Designing a minibinder against PTS sugar transporter subunit IIA

The target is PTS sugar transporter subunit IIA from Clostridiaceae.

Target sequence: MFKEVEIFLPVKGKIIPLTEVEDYLFSRKVLGEGIAIEPEDNYVYSPVDGTVELVYEKKHVILISTKEGLKILIHLGLDSNSFAGKGIACYINPGDTVKKGDKILWFDKEYLTSKISLTTPVLIVNTELIKTLDINYNASNLQDTIMKAVVY

Starting binder sequence: SLLEELKQQFVEVVEAGPPKKGSKNFEKAFKVGLDVILEYPDDPKAIEEYFNFAKDYAKDQGVDVTDLLADLRLKVIPILY

The two are predicted to dock like this:
């Protein structure tokens, strides 16, 4: 029996196809399958029920795993190596359990957009686990499902 | 080229060990590939072709590398971004 995972919109904003991201590896899905978001608000929420696996040093990248084994990456912004680590607050630690819709990050959108692109890839990193993936590009509210993954 | 070096080292490491499903040699091969990417991170097309090559090679050998590919993706991201 195949298991289905629903992935919620983690950041209020405009969904764009991953292929439209201005980065070679993201846009060609080398790093995973998913979508990107142009943020319209200052908070990131957990898109799934799961366990926080990683919080990157500058707190702009979060990895959450689901009980079905999916690994969901939220990568706030592009070119984050030029990012000095200011303007982000993180409410979670590695090992924490989270539920869909839990607040996980705050970011100062106006400050950060003056420094970096805030285009935010939201990826399933272990794409080979996915049997089928349905993407809803018309989702616009935080309670909306953006992706449904059927896993092996 | 970076791509040819990545492919050559991958095959050499995999072929050096016993031919077993789920072989530790694939794990070693991905680790070596990561070290090369670390040294020459500025050829994303070669990186893409390496991922495709490694996945196809493992599939032909009947080896599931889902976790190893995910691990490689996660390790490449902080190098490049």
């Amino acid at each position: 029996m195949f298991k289905e995972v629903e992935i919620f919109l983690p950041v209020k904003g405009k969904i764009i196809p991953l292929t439209e991201v201005e980065d070679y590896l993201f846009s060609r899905k080398v790093l995973g399958e998913g979508i990107a978001i142009e943020p319209e608000d200052n908070y990131v929420y957990s898109p799934v029920d799961g366990t926080v696996e990683l919080v990157y040093e500058k707190k702009h990248v979060i990895l959450i795993s689901t009980k079905e084994g999916l690994k969901i990456l939220i990568h706030l912004g592009l070119d984050s190596n030029s990012f000095a680590g200011k303007g982000i607050a993180c409410y979670i630690n590695p090992g924490d359990t989270v539920k869909k819709g839990d607040k996980i990050l705050w970011f100062d959108k106006e400050y950060l957009t003056s420094k970096i692109s805030l285009t935010t890839p939201v990826l399933i990193v272990n794409t080979e686990l996915i049997k089928t993936l349905d993407i809803n590009y018309n989702a616009s509210n935080l309670q909306d499902t953006i992706m449904k993954a059927v896993v092996y | 080229s970076l791509l040819e070096e990545l492919k050559q080292q991958f095959v050499e490491v995999v072929e050096a060990g016993p031919p077993k499903k789920g072989s530790k040699n694939f794990e070693k091969a991905f680790k070596v590939g990561l070290d090369v990417i670390l040294e020459y991170p500025d050829d994303p097309k070669a990186i893409e072709e390496y991922f495709n090559f490694a996945k196809d090679y493992a599939k032909d050998q009947g080896v599931d590398v889902t976790d190893l590919l995910a691990d490689l993706r996660l390790k490449v991201i902080p190098i490049l971004y």

All structures and binding outcomes here are computed predictions, not measurements.

Q: What's the verdict on I79F+Y81F?

A: Favourable: predicted binding improves, and both changes are carried forward. Without its hydroxyl, the binder's last residue, now Phe81, gives up hydrogen bonds to target Asp23, Ser80 and Asn81, but stays against Phe26, Leu31 and His75 and adds Leu25. A plain ring may suit this largely nonpolar patch. Binder Phe79, in helix 4, makes no lasting contact, though this variant alone cannot separate the changes.

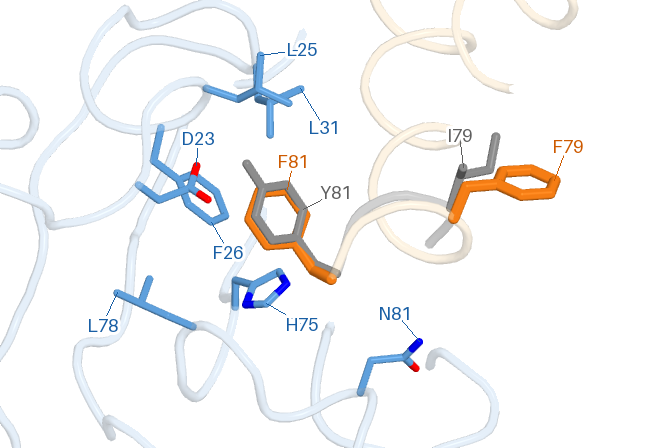
Y81F and I79F, with old side chains gray, new ones orange and target residues blue, including Asp23, Leu25, Phe26, Leu31 and His75. Here and below, any dashes link polar atoms that lie close in one sampled model; the text follows the consensus of the predictions, so the two can differ.

Q: Is the L69F+L74E variant worse at binding than the best design so far?

A: Yes, it is predicted to be far worse, with no reliable bound arrangement. In helix 4, binder Leu69 only grazes target Glu128, while binder Leu74 lies against target Leu63 and Val125. Burying a charge there is probably costly, although the larger ring at 69 may contribute.

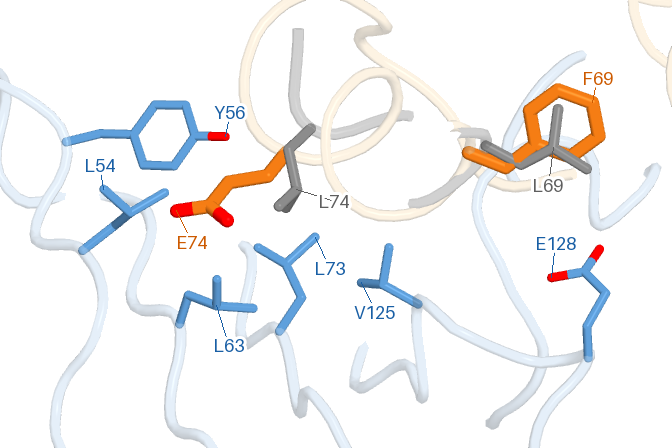
L74E and L69F overlaid on the earlier pose, with target Tyr56, Leu63, Val125 and Glu128.

Q: May I ask whether I77Q+F81L is bad news for binding?

A: Yes, the prediction is very bad news. In helix 4, binder Ile77 meets target Tyr56 and His75, whereas glutamine merely brushes target Leu31. Leucine at binder position 81 holds none of the ring's contacts. Either loss of nonpolar packing could explain the drop.

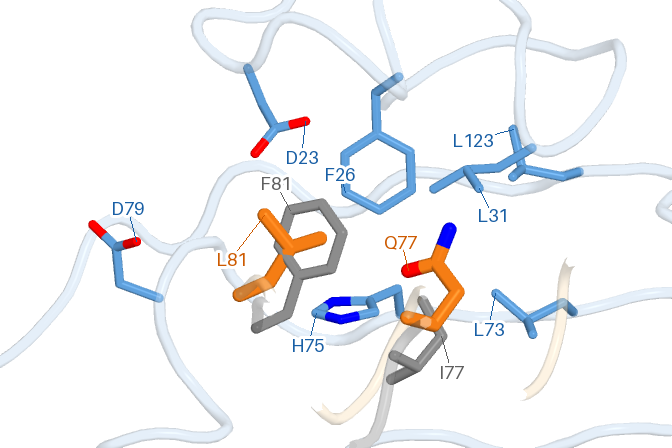
F81L and I77Q, with target Phe26, Leu31, Leu73 and His75.

Q: What's the verdict on E48D+D71E?

A: Unfavourable, with much weaker predicted binding. In helix 3, binder Asp48 keeps glutamate's hydrogen bond to target Tyr24 and salt bridge to Arg28, but fits less closely against that arginine. In helix 4, binder position 71 loses a faint contact with target Lys71. Binder Ile47 and Ile77 also part from target Leu25 and His75, respectively, so the shorter acid at 48 may shift the fit.

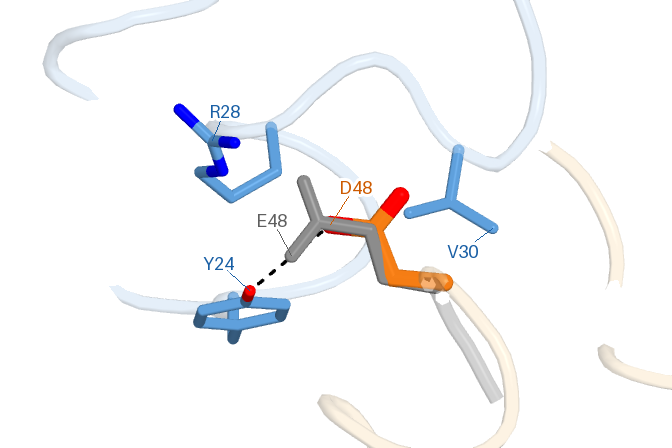
E48D, with target Tyr24, Arg28 and Val30.

Q: Does the F81Y variant bind less well than the best design so far?

A: Yes, its modelled binding is worse. The restored tyrosine leaves target Leu25, Phe26, Leu31 and His75 and only skims Asp23, Leu78 and Asp79. Binder Leu80 settles against target Leu25 and Phe26 instead. This single change suggests that the patch accommodates the ring better without a hydroxyl.

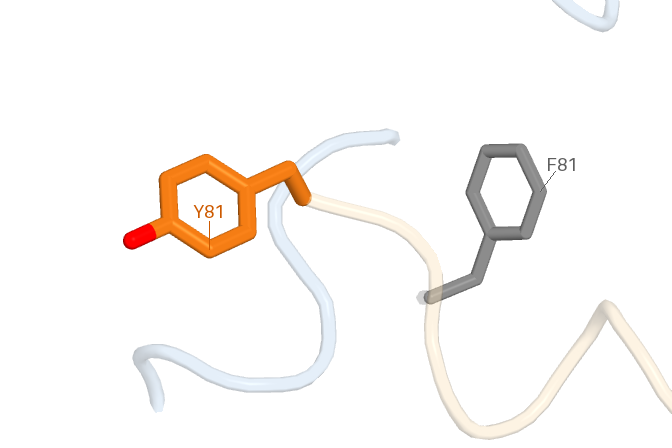
F81Y, with the old binder overlaid on the new pose and no target residue near enough to draw.

Q: Would E48Q+L69Y be bad news for binding?

A: Yes, predicted binding is far worse, and no dependable complex emerges. Glutamine removes the charge that pairs binder Glu48 with target Arg28, while tyrosine adds bulk at binder position 69, which scarcely reaches target Glu128. Either could be responsible.

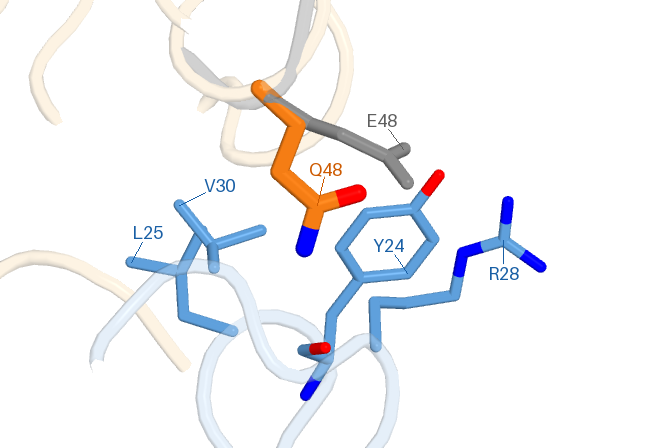
E48Q overlaid on the earlier pose, with target Tyr24, Leu25, Arg28 and Val30.

Q: What's the verdict on F79I?

A: Favourable: computed binding improves, so Ile79 is carried forward alongside Phe81. Neither phenylalanine nor isoleucine at this helix 4 position has a persistent target contact, and binder Phe81 actually loses touch with target Leu25. The contacts do not explain the gain.

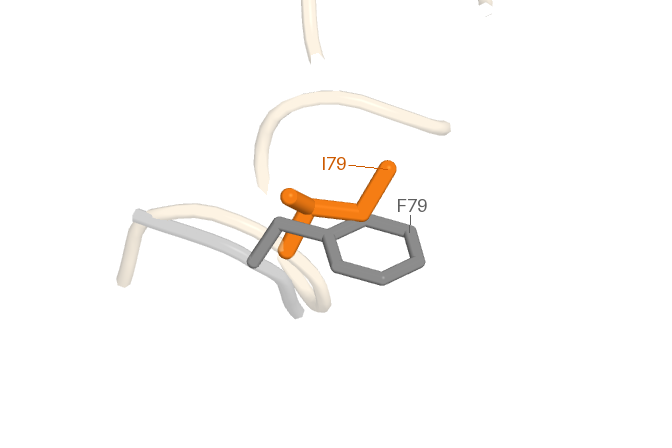
F79I, with no target residue near enough to draw.

Q: Is the R73D variant worse at binding than the best design so far?

A: Yes, it is predicted to be much worse, and its placement is uncertain. From helix 4, binder Arg73 hydrogen-bonds to the backbones of target Val30 and Val125, rests against Leu31 and forms a salt bridge with Glu128. Aspartate is short, cannot donate those hydrogen bonds and probably repels the glutamate.

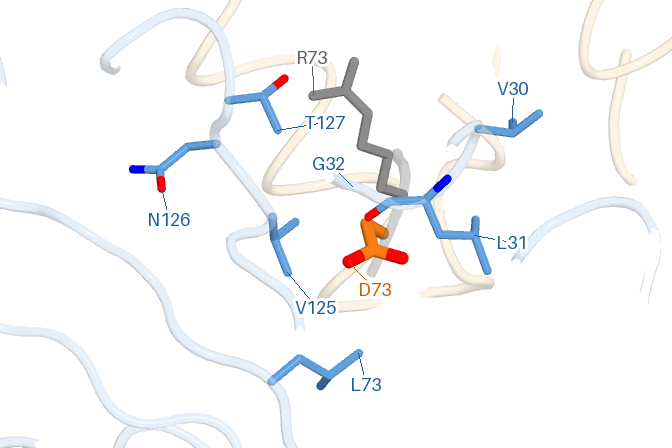
R73D overlaid on the earlier pose, with target Val30, Leu31 and Val125.

Q: May I ask whether K55R+D71S is bad news for binding?

A: No, neither good nor bad: predicted binding is about the same, and the changes are not kept. Binder Lys55, in helix 3, pairs with target Glu128, and binder Asp71 with target Lys71. Both salt bridges disappear in the variant, suggesting that they add little, perhaps because water competes for these charges.

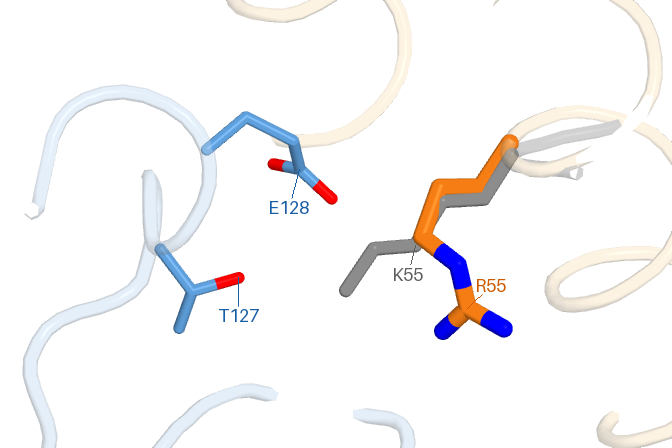
K55R, with target Thr127 and Glu128.

Q: What's the verdict on L69P?

A: Unfavourable, with far weaker predicted binding and no trustworthy bound structure. Binder Leu69 hardly contacts target Glu128, so the cause probably lies within the binder. Proline lacks the backbone hydrogen that a helix needs and may distort helix 4, which carries much of the interface.

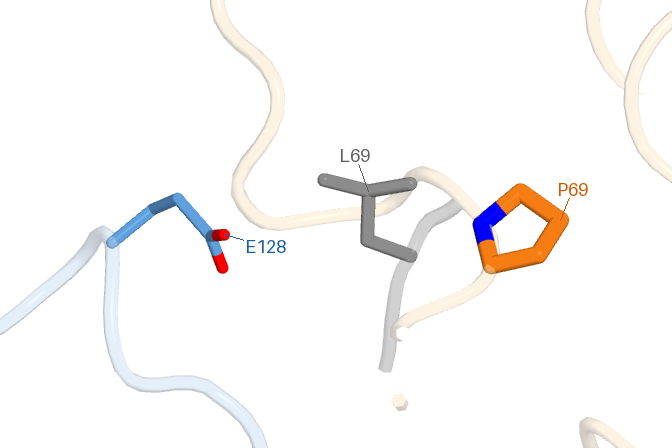
L69P overlaid on the earlier pose, with target Glu128.

Q: Is the I47S+F51I variant a weaker binder than the best design so far?

A: Yes, it is expected to be far weaker. In helix 3, binder Ile47 covers target Leu25, and binder Phe51 covers target Val30. Their smaller replacements only just reach those partners. Lost nonpolar contact is the likely cost, though each change's share is unknown.

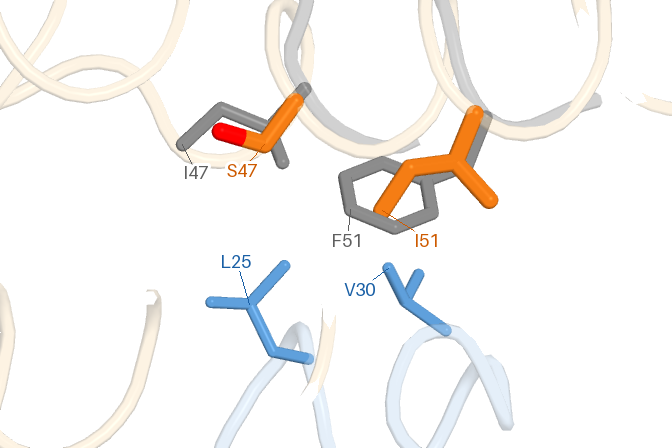
I47S and F51I, with target Leu25 and Val30.

Q: Is I77V bad news for binding?

A: Yes, predicted binding falls sharply. In the best design so far, binder Ile77 nestles among target Tyr56, Val61, Leu73 and His75. Valine, just one carbon smaller, retains only Tyr56. This pocket appears to need filling, and a nonpolar side chain that falls short is not enough.

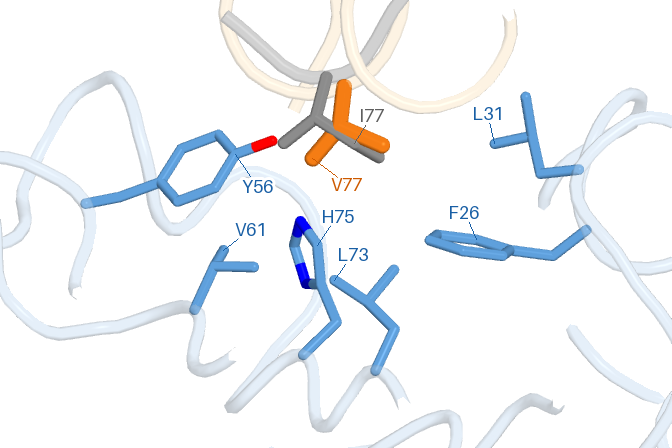
I77V, with target Tyr56, Val61, Leu73 and His75.

Q: What's the verdict on E48D+V76T?

A: Unfavourable, with much weaker modelled binding. Binder Asp48 still hydrogen-bonds to target Tyr24 but loses the salt bridge to Arg28. In helix 4, binder Thr76 touches target Leu31 as valine does. Both variants containing E48D separate binder Ile47 from target Leu25, which casts suspicion on the shorter acid without isolating it.

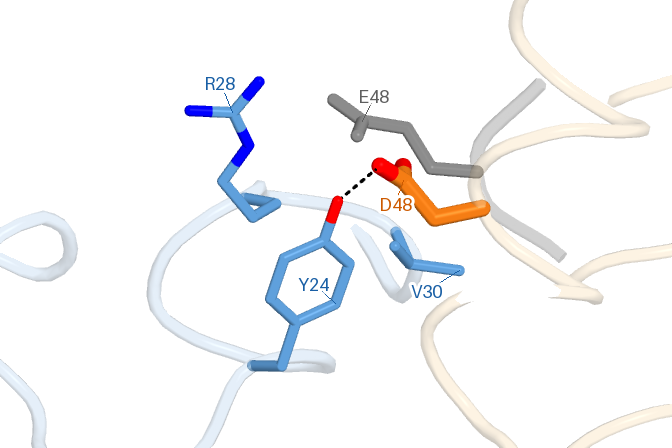
E48D, with target Tyr24, Arg28 and Val30.

Q: Does the K45N+L69H variant bind less well than the best design so far?

A: Yes, far less well in the prediction, which finds no convincing placement. Binder Lys45, in helix 3, leans on target Tyr24, and asparagine may be too short to do so. Histidine at binder position 69, where leucine has little target contact, might instead disturb the binder's own packing.

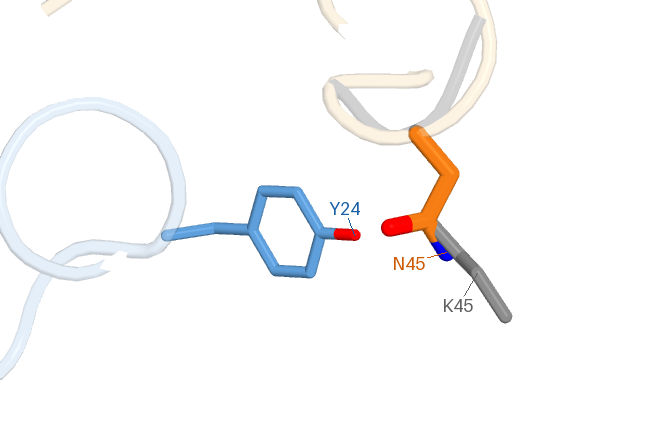
K45N overlaid on the earlier pose, with target Tyr24.

Q: May I ask whether L74K+I77N is bad news for binding?

A: Yes, the computed result is very bad news, with the bound arrangement left unresolved. Binder Leu74 normally covers target Leu63 and Val125, and binder Ile77 fills the pocket beside target Val61 and Leu73. Charged or polar replacements would probably shed water there with little compensation.

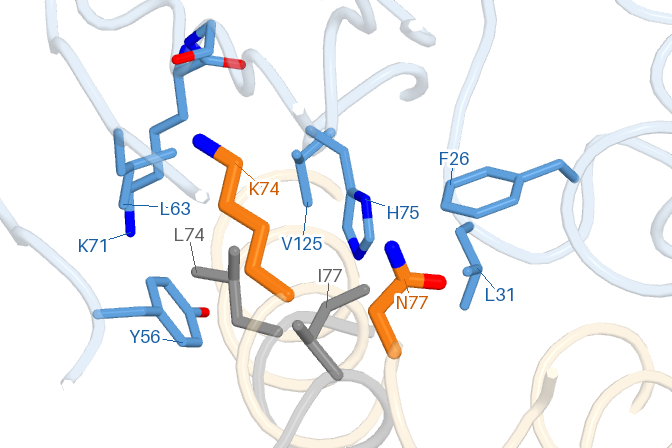
I77N and L74K overlaid on the earlier pose, with target Tyr56, Leu63, His75 and Val125.

Q: What's the verdict on L69M+F81M?

A: Neutral. Predicted binding is essentially unchanged, and neither change is kept. Binder Met81 preserves the ring's contacts with target Phe26 and Leu31, though not with Asp23 or Asn81. Binder Met69, like leucine, only grazes target Glu128. Flexible, nonpolar methionine seems an adequate substitute in this pairing.

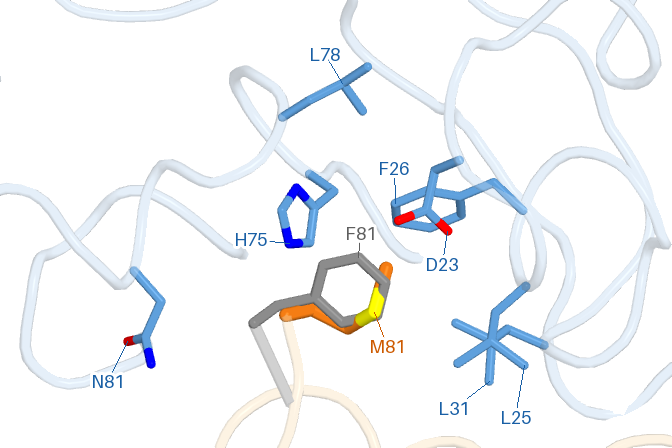
F81M, with target Asp23, Phe26, Leu31 and Asn81.

Q: Is the A70L+L80V variant worse at binding than the best design so far?

A: No, it is predicted to be roughly equivalent, and it is not carried forward. In helix 4, binder Leu70 keeps alanine's contact with target Asn126 and adds Lys71 and Val125, while binder position 80 stays marginal. Binder Asp71 loses its salt bridge and Arg73 its packing against target Val30, so gains and losses may cancel.

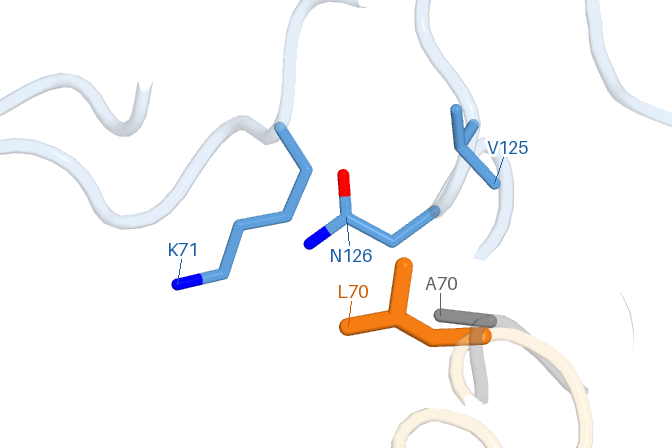
A70L, with target Lys71, Val125 and Asn126.

Q: Would E48F+I77L be bad news for binding?

A: Yes, modelled binding is much poorer, and the complex cannot be placed reliably. Phenylalanine cannot reproduce binder Glu48's hydrogen bond to target Tyr24 or its salt bridge to Arg28. Leucine matches binder Ile77 in size but branches differently and may fit the pocket poorly. The two effects cannot be separated.

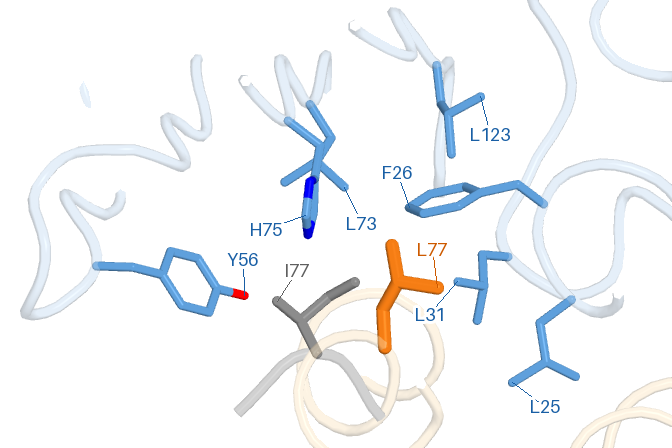
I77L overlaid on the earlier pose, with target Leu31, Tyr56, Leu73 and His75.

Q: What's the verdict on R73W+V76L?

A: Unfavourable, with far weaker predicted binding and no well-defined complex. Tryptophan lacks binder Arg73's charge and is unlikely to bridge the backbones of target Val30 and Val125. A larger residue at binder position 76 could also crowd target Leu31, which valine already touches.

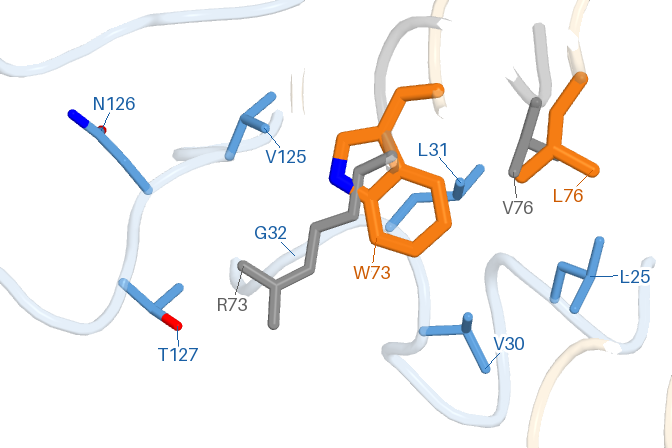
R73W and V76L, with target Val30, Leu31 and Val125.

The best design overall comes from the F79I variant. Because that change restores the original Ile79, it differs from the start only by Y81F, yet it is predicted to bind far better.

Final binder sequence: SLLEELKQQFVEVVEAGPPKKGSKNFEKAFKVGLDVILEYPDDPKAIEEYFNFAKDYAKDQGVDVTDLLADLRLKVIPILF

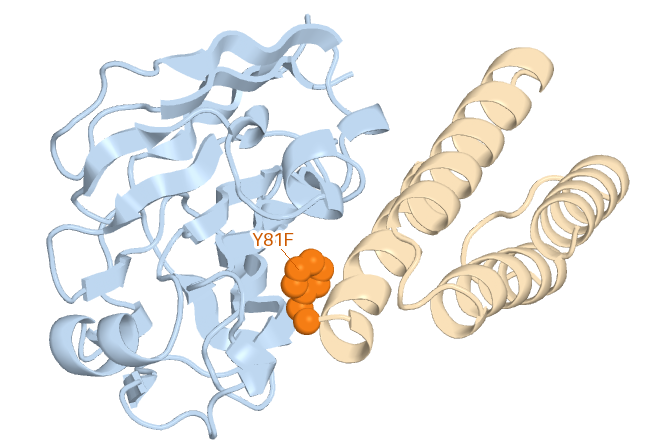
The final complex, with the target pale blue, the binder pale orange and the side chain changed by Y81F as orange spheres.

The predictions favour a binder that covers this target's nonpolar surface with closely fitting side chains. Binder position 77 wants isoleucine for the pocket of target Tyr56, Val61, Leu73 and His75. Binder position 81 does best with phenylalanine against target Phe26 and Leu31, with methionine comparable alongside L69M. Paired changes also suggest keeping binder Ile47, Phe51 and Leu74 large and nonpolar.

Among polar residues, the predictions favour binder Arg73, which reaches the target's backbone and Glu128, and probably binder Glu48, whose length and charge suit target Tyr24 and Arg28. Binder positions 55, 70, 71 and 80 tolerate the changes tried. Although they have little target contact, binder position 69 fares best with leucine or methionine, and position 79 better with isoleucine than phenylalanine. The predictions argue against shortening Ile77, putting a hydroxyl on Phe81, replacing Arg73, bringing polar groups onto the nonpolar patches or interrupting helix 4 with proline at 69.